# A minibinder against PilF

The target is PilF, a type IV pilus assembly protein, or possibly one domain of it. Its site is largely helical, with a loop along one edge, and faces two helices of a 78-residue minibinder. All complexes here are computer models, and all outcomes are predictions drawn from them, not measurements.

Target sequence: MPKPGTEGSSVHRKLPKVKRVQTDDERVDEDLKVAKFYMRDDNLPGAYLRAQDAVKTQPDYSAAHYALAEIAQKMKKKDEAIAEFQTYLKLDPDGERAKEAHKALDQLK

Starting binder: QKKERESSLDKIKMVDRLYMRYKEVLEELKKNGKLDEEIEEKIKEIFNNFTEEVINAGPGTNYESYKIIFQEALDKLQ

In silico complex, binder last:
């Protein structure tokens, strides 16, 4: 949202706030939270975009690949879902979602 | 690399804005008693198709033009 008219009564100069660059961890965390929200609200393309950004930002983060796989599966993007579930299992073979990833792969293949 | 990441952020912002507009349109139709299942599904299809076009757009795309085209498609439902 633009901030037009932020000129108030000028009894002093306003110092610019220090701008913080979002870290890769913060970006991926936001991506996955919004993707989950979008999935619940049936905005699958929006969820897909966010999960893609998470994978691109941290390609070794297994949770990002699981999220992308799950969204791709729901969008009926079968080959991508398979590839992303396989990547999840490669990165985290004993991860929290390993059983679910194996079950999803069985259903997709 | 860096250009792709910046373009991705622009796409994310545009999709978030389009989603908010889509929800506003549904709410307005509901308040006016003009929302039924058929109309809601058509609007969702338009939103999803347009969002996928934004997702697939290349770097340097003018995302504000997608907003205009989306609004024009919604207007044609009436």
């Amino acid at each position: 949202m633009p901030k037009p008219g932020t000129e108030g009564s000028s009894v002093h100069r306003k110092l610019p706030k220090v701008k913080r660059v979002q870290t890769d961890d913060e970006r991926v965390d936001e991506d996955l939270k919004v993707a989950k929200f979008y999935m619940r609200d049936d905005n699958l393309p929006g969820a897909y975009l966010r999960a893609q950004d998470a994978v691109k930002t941290q390609p070794d983060y297994s949770a990002a690949h699981y999220a992308l796989a799950e969204i791709a599966q729901k969008m009926k993007k079968k080959d991508e879902a398979i590839a992303e579930f396989q990547t999840y299992l490669k990165l985290d073979p004993d991860g929290e979602r390993a059983k679910e990833a194996h079950k999803a792969l069985d259903q997709l293949k | 690399q860096k250009k792709e990441r910046e373009s991705s952020l622009d796409k994310i912002k545009m999709v978030d804005r389009l989603y908010m507009r889509y929800k506003e349109v549904l709410e307005e139709l509901k308040k006016n008693g003009k929302l039924d299942e058929e109309i809601e599904e058509k609007i969702k299809e338009i939103f999803n198709n347009f969002t996928e076009e934004v997702i697939n757009a290349g770097p340097g795309t003018n995302y504000e033009s997608y907003k205009i085209i989306f609004q024009e498609a919604l207007d044609k439902l009436q």

Each mutant is built on the working design, the best so far, and compared with it. Replacements always refer to the binder.

## Along the first helix

L9D replaces a leucine that only grazes target R27. The predicted effect on binding is favorable. D9 forms a salt bridge with R27, and binder N48 gains a hydrogen bond to the backbone of target D42. A carboxylate presumably suits the arginine better than leucine does. L9D is carried forward.

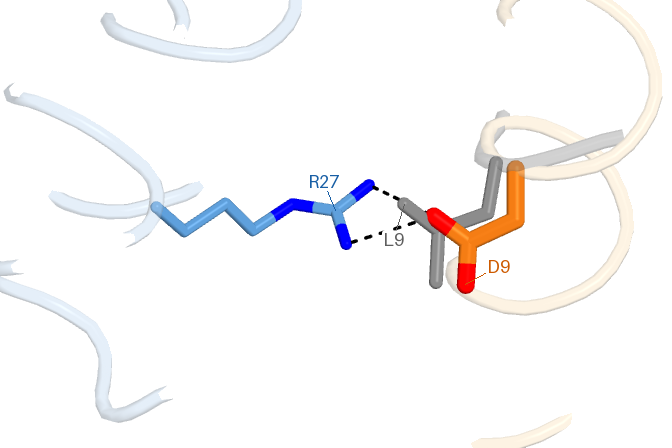
L9D beside target R27, with the old side chain gray, the new one orange and target residues blue. Here and below, any dashes link polar atoms that lie close in one sampled model; the text counts only contacts that most of the models share.

R5A/V15P removes an arginine that pairs with target D24 and lies against R27, and a valine resting on target L49. This mutant's affinity probably sinks far below that of the working design. The model cannot place it reliably, so there are no new contacts to read. Proline likely disrupts the helix and alanine cannot keep the salt bridge, but their shares are unknown.

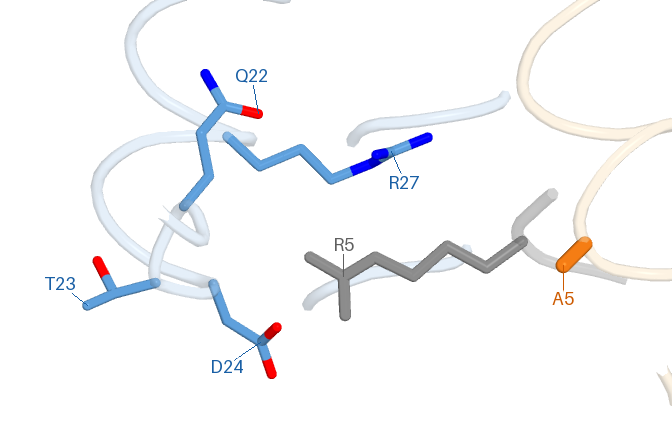
R5A, laid onto the earlier pose, near target D24 and R27.

S8K/V15H changes a serine hydrogen-bonded to target D53, along with the valine on target L49. The predicted interaction is greatly weakened. K8 lies against D53 without a salt bridge. H15 touches target Y38, G46 and L49 and hydrogen-bonds to N43, while binder N48 loses its contacts with target D42 and P45. The bulkier histidine may disturb the neighboring helix, though the lysine could also be responsible.

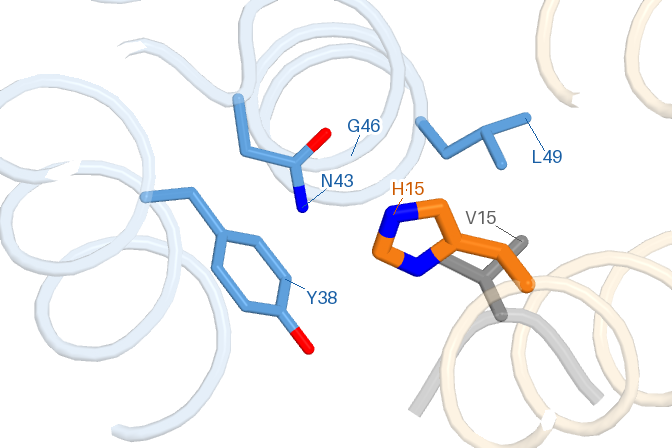
V15H among target Y38, N43, G46 and L49.

## Around the target's loop and the middle of the site

In Y19L/K23R, the original tyrosine lies against target F37, Y38, D41 and N43 and hydrogen-bonds to D41, with which the lysine also forms a salt bridge. Predicted binding is sharply diminished. L19 retains only the two aromatics, R23 merely brushes F37, and several other contacts disappear. Losing both links to D41 may loosen this end of the helix.

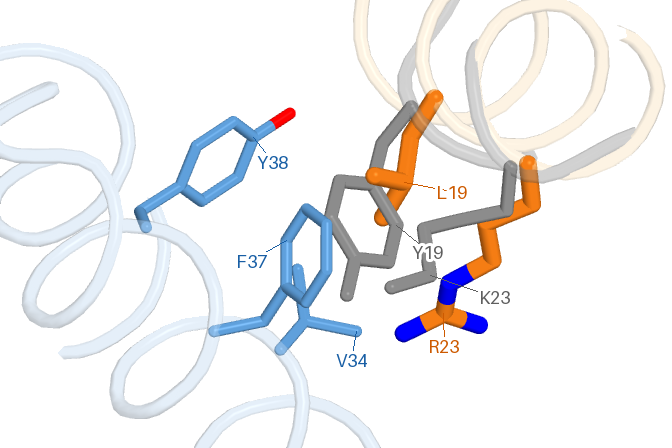
Y19L/K23R near target V34, F37 and Y38, with the old binder laid onto the new pose.

K11G/K23M replaces one lysine lying against target L49 and another paired with target D41. The modelled effect is strongly unfavorable. G11 hardly reaches L49, M23 finds no stable partner, and binder R5 and S8 lose their contacts. Glycine strips away packing and tends to destabilize helices, which may add to any cost of the missing charge.

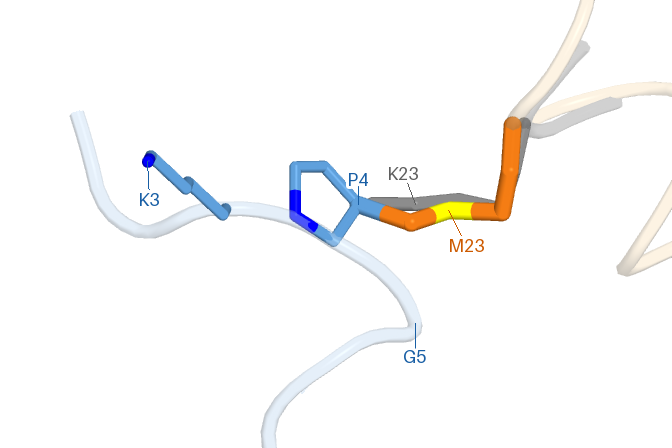
K23M near target K3, P4 and G5, with the old binder laid onto the new pose.

D9Q/K23H alters the residues that form salt bridges with target R27 and D41. Affinity probably falls below that of the working design. Q9 still rests on R27 and H23 hydrogen-bonds to D41, but neither salt bridge survives. Neutral contacts seem a poorer substitute at one or both positions.

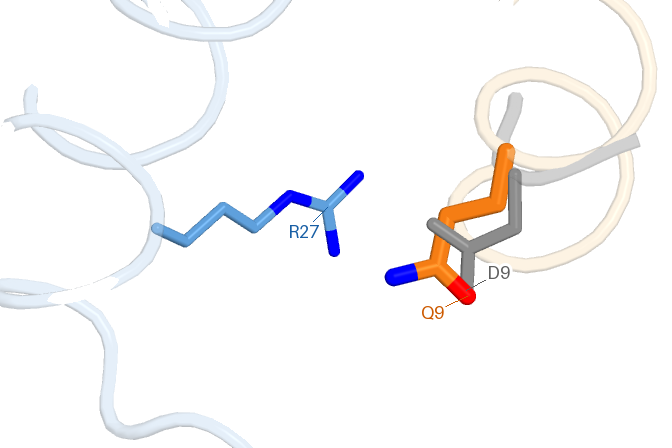
D9Q beside target R27.

Y19L alone tests the tyrosine that spans target F37, Y38, D41 and N43. The computed interaction is much weaker. The binder shifts, leaving L19 on target V34 and F37 and bringing binder D16 near the like-charged target E30. Binder R5, S8 and K11 all lose contacts. The tyrosine's ring and hydroxyl apparently help set the helix's position, and their loss could suffice to explain Y19L/K23R.

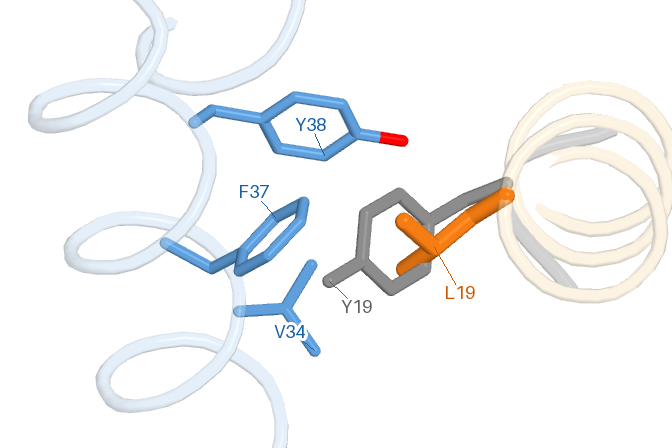
Y19L near target V34, F37 and Y38, with the old binder laid onto the new pose.

I12T changes an isoleucine nestled against target L49, R50 and D53. Predicted binding drops steeply. T12 keeps only R50, and binder N48 loses its hydrogen bond. Threonine is branched like isoleucine but smaller and polar, so it probably covers L49 poorly.

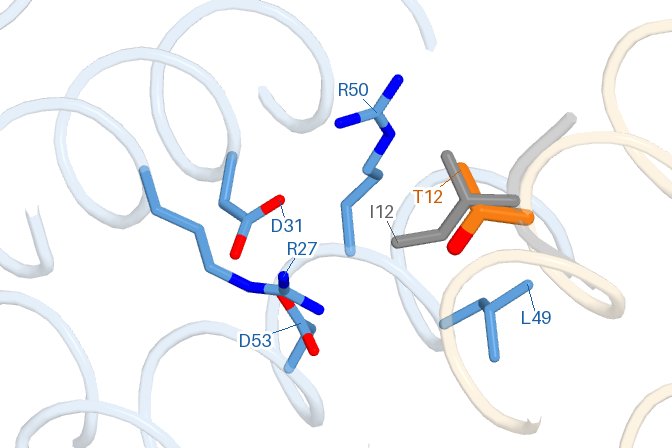
I12T amid target R27, D31, L49, R50 and D53.

## The second helix and the binder's N-terminus

E45K/T51M changes a glutamate with no lasting target contact and a threonine on target P45. The pair is predicted to be favorable. K45 remains free, M51 sits on P45, and binder I55 now reaches target Y48, while binder N48 and E52 leave P45. Methionine may cover the proline ring better, although the charge reversal could also contribute. Both replacements join the working design.

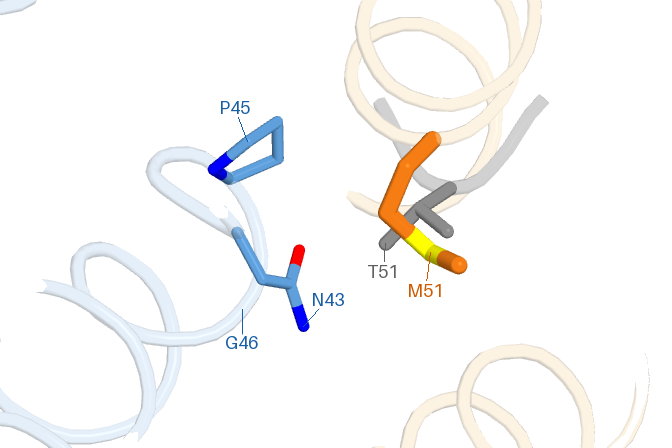
T51M near target N43, P45 and G46.

Q1S replaces the terminal glutamine, which has no steady partner on the target. Affinity probably stays about level. S1 is equally unengaged, as might be expected of a loose end, though binder N48 regains target P45. The replacement is not kept.

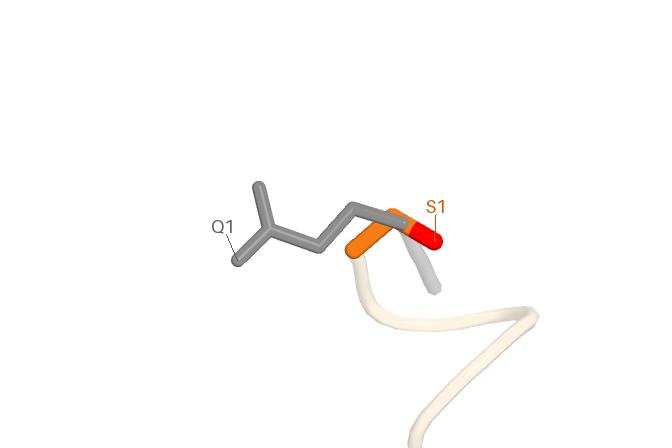
Q1S, with no target residue close enough to draw.

V15L/I55R alters the valine on target L49 and an isoleucine touching target P45, Y48 and L49. The modelled interaction is greatly weakened. Both new side chains keep those partners, but R55 brings positive charge near target K77. Repulsion there, crowding by the larger leucine, or both could be responsible.

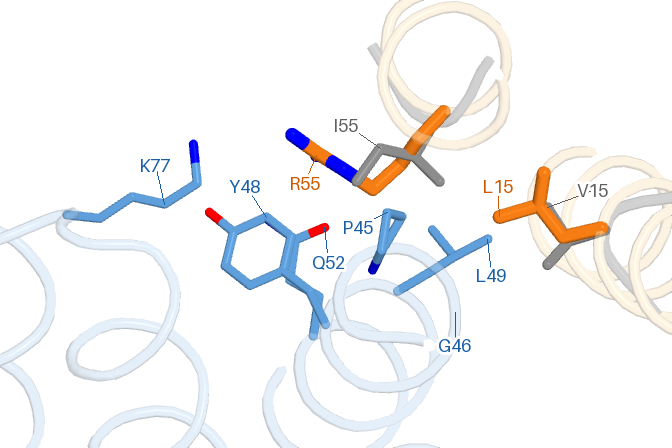
V15L/I55R around target P45, Y48, L49 and K77.

E52S removes a glutamate that, in the working design, forms a salt bridge with target K77. Predicted binding is sharply diminished. S52 only skims target P45. With no other replacement involved, the lost charge pair is the likeliest explanation.

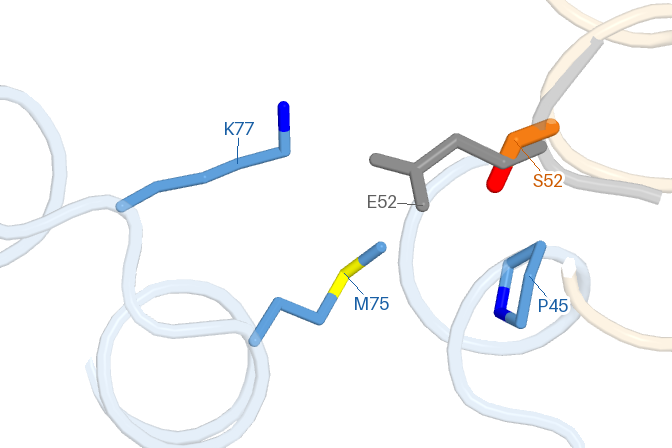
E52S near target P45, M75 and K77.

K23R/N48F changes the lysine paired with target D41 and the asparagine bonded to the backbone of target D42. There is essentially no predicted effect. F48 lies on target P45, while R23 has no stable contact. Binder Y19 gains a bond to the backbone of target D41 but leaves F37 and Y38. Binder E52 reaches target M75, and binder D16 loses its salt bridge with target R50. Gains and losses may cancel, and neither original side chain seems indispensable. The working design stays unchanged.

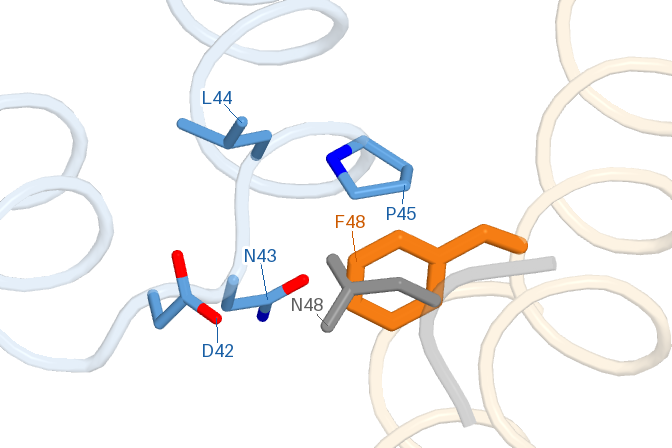
N48F beside target D42, N43, L44 and P45.

## The rim of the interface

S8T/K31A replaces the serine hydrogen-bonded to target D53 and a lysine with no regular target contact. Affinity probably rises above that of the working design. T8 rests against D53 without the hydrogen bond, binder I12 loses touch with D53, and A31 stays clear. The contacts do not readily explain the gain. Threonine's extra methyl or alanine's preference for helices might help, and both replacements are kept.

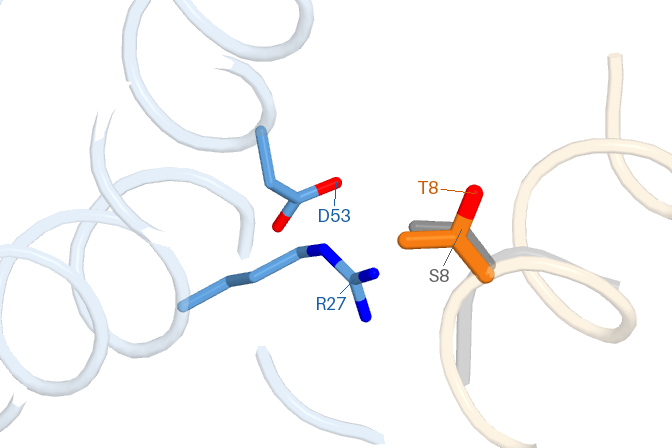
S8T near target R27 and D53.

N32K changes an asparagine that makes no persistent contact with the target. The predicted interaction is roughly preserved. K32 also stays out of the interface, which probably explains the tolerance, and it is not carried forward.

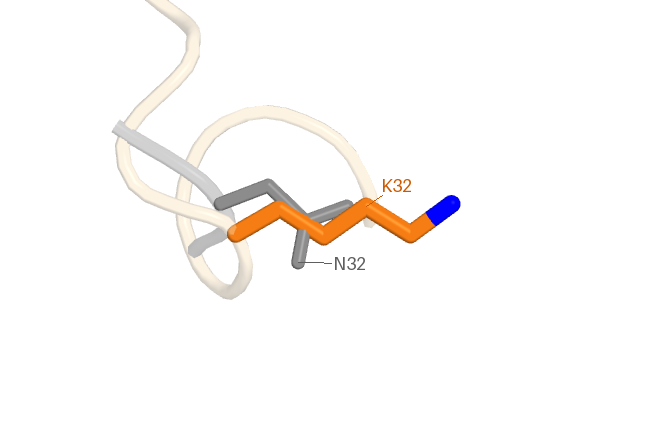
N32K, with no target residue close enough to draw.

N48V/E52D alters the asparagine bonded to the backbone of target D42 and the glutamate paired with target K77. Modelled binding is diminished. V48 rests on target P45, while D52 grazes P45 and M75 and makes no salt bridge. Aspartate keeps the charge but seems too short to reach K77. That fits E52S, although the valine may share the cost.

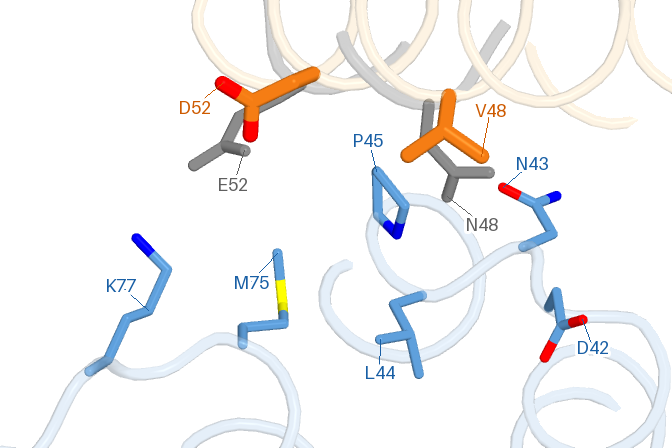
N48V/E52D near target D42, P45, M75 and K77.

## The interface as a whole

The best design carries S8T/L9D/K31A/E45K/T51M. Its interface is modelled with confidence, and it is predicted to bind far better than the starting design.

Final binder: QKKERESTDDKIKMVDRLYMRYKEVLEELKANGKLDEEIEEKIKKIFNNFMEEVINAGPGTNYESYKIIFQEALDKLQ

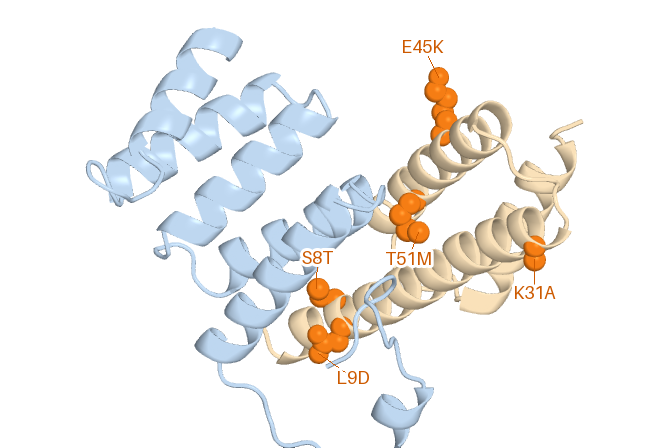
The final complex, with the target pale blue, the binder pale orange and side chains that differ from the start as orange spheres.

The predictions favor a nonpolar center over target P45, Y48 and L49, supplied by binder I12, V15, M51 and I55. Binder Y19 anchors one side, with its ring on target F37 and Y38 and a hydrogen bond to D41. Around this center they favor well-placed acids, with binder D9 facing target R27 and the longer E52 reaching target K77. Single replacements support positions 9, 12, 19 and 52 most directly.

Binder E4, R5, D16, K23 and K44 pair with target K56, D24, R50, D41 and D42, respectively, though none is tested alone. Binder positions 1 and 32 appear tolerant, and threonine is accommodated at 8.

The predictions argue against a small polar residue at binder position 12, leucine at 19 and a shorter side chain at 52. On the weaker evidence of paired replacements, they also disfavor glycine at 11, proline or extra bulk at 15, and positive charge at 55, close to target K77.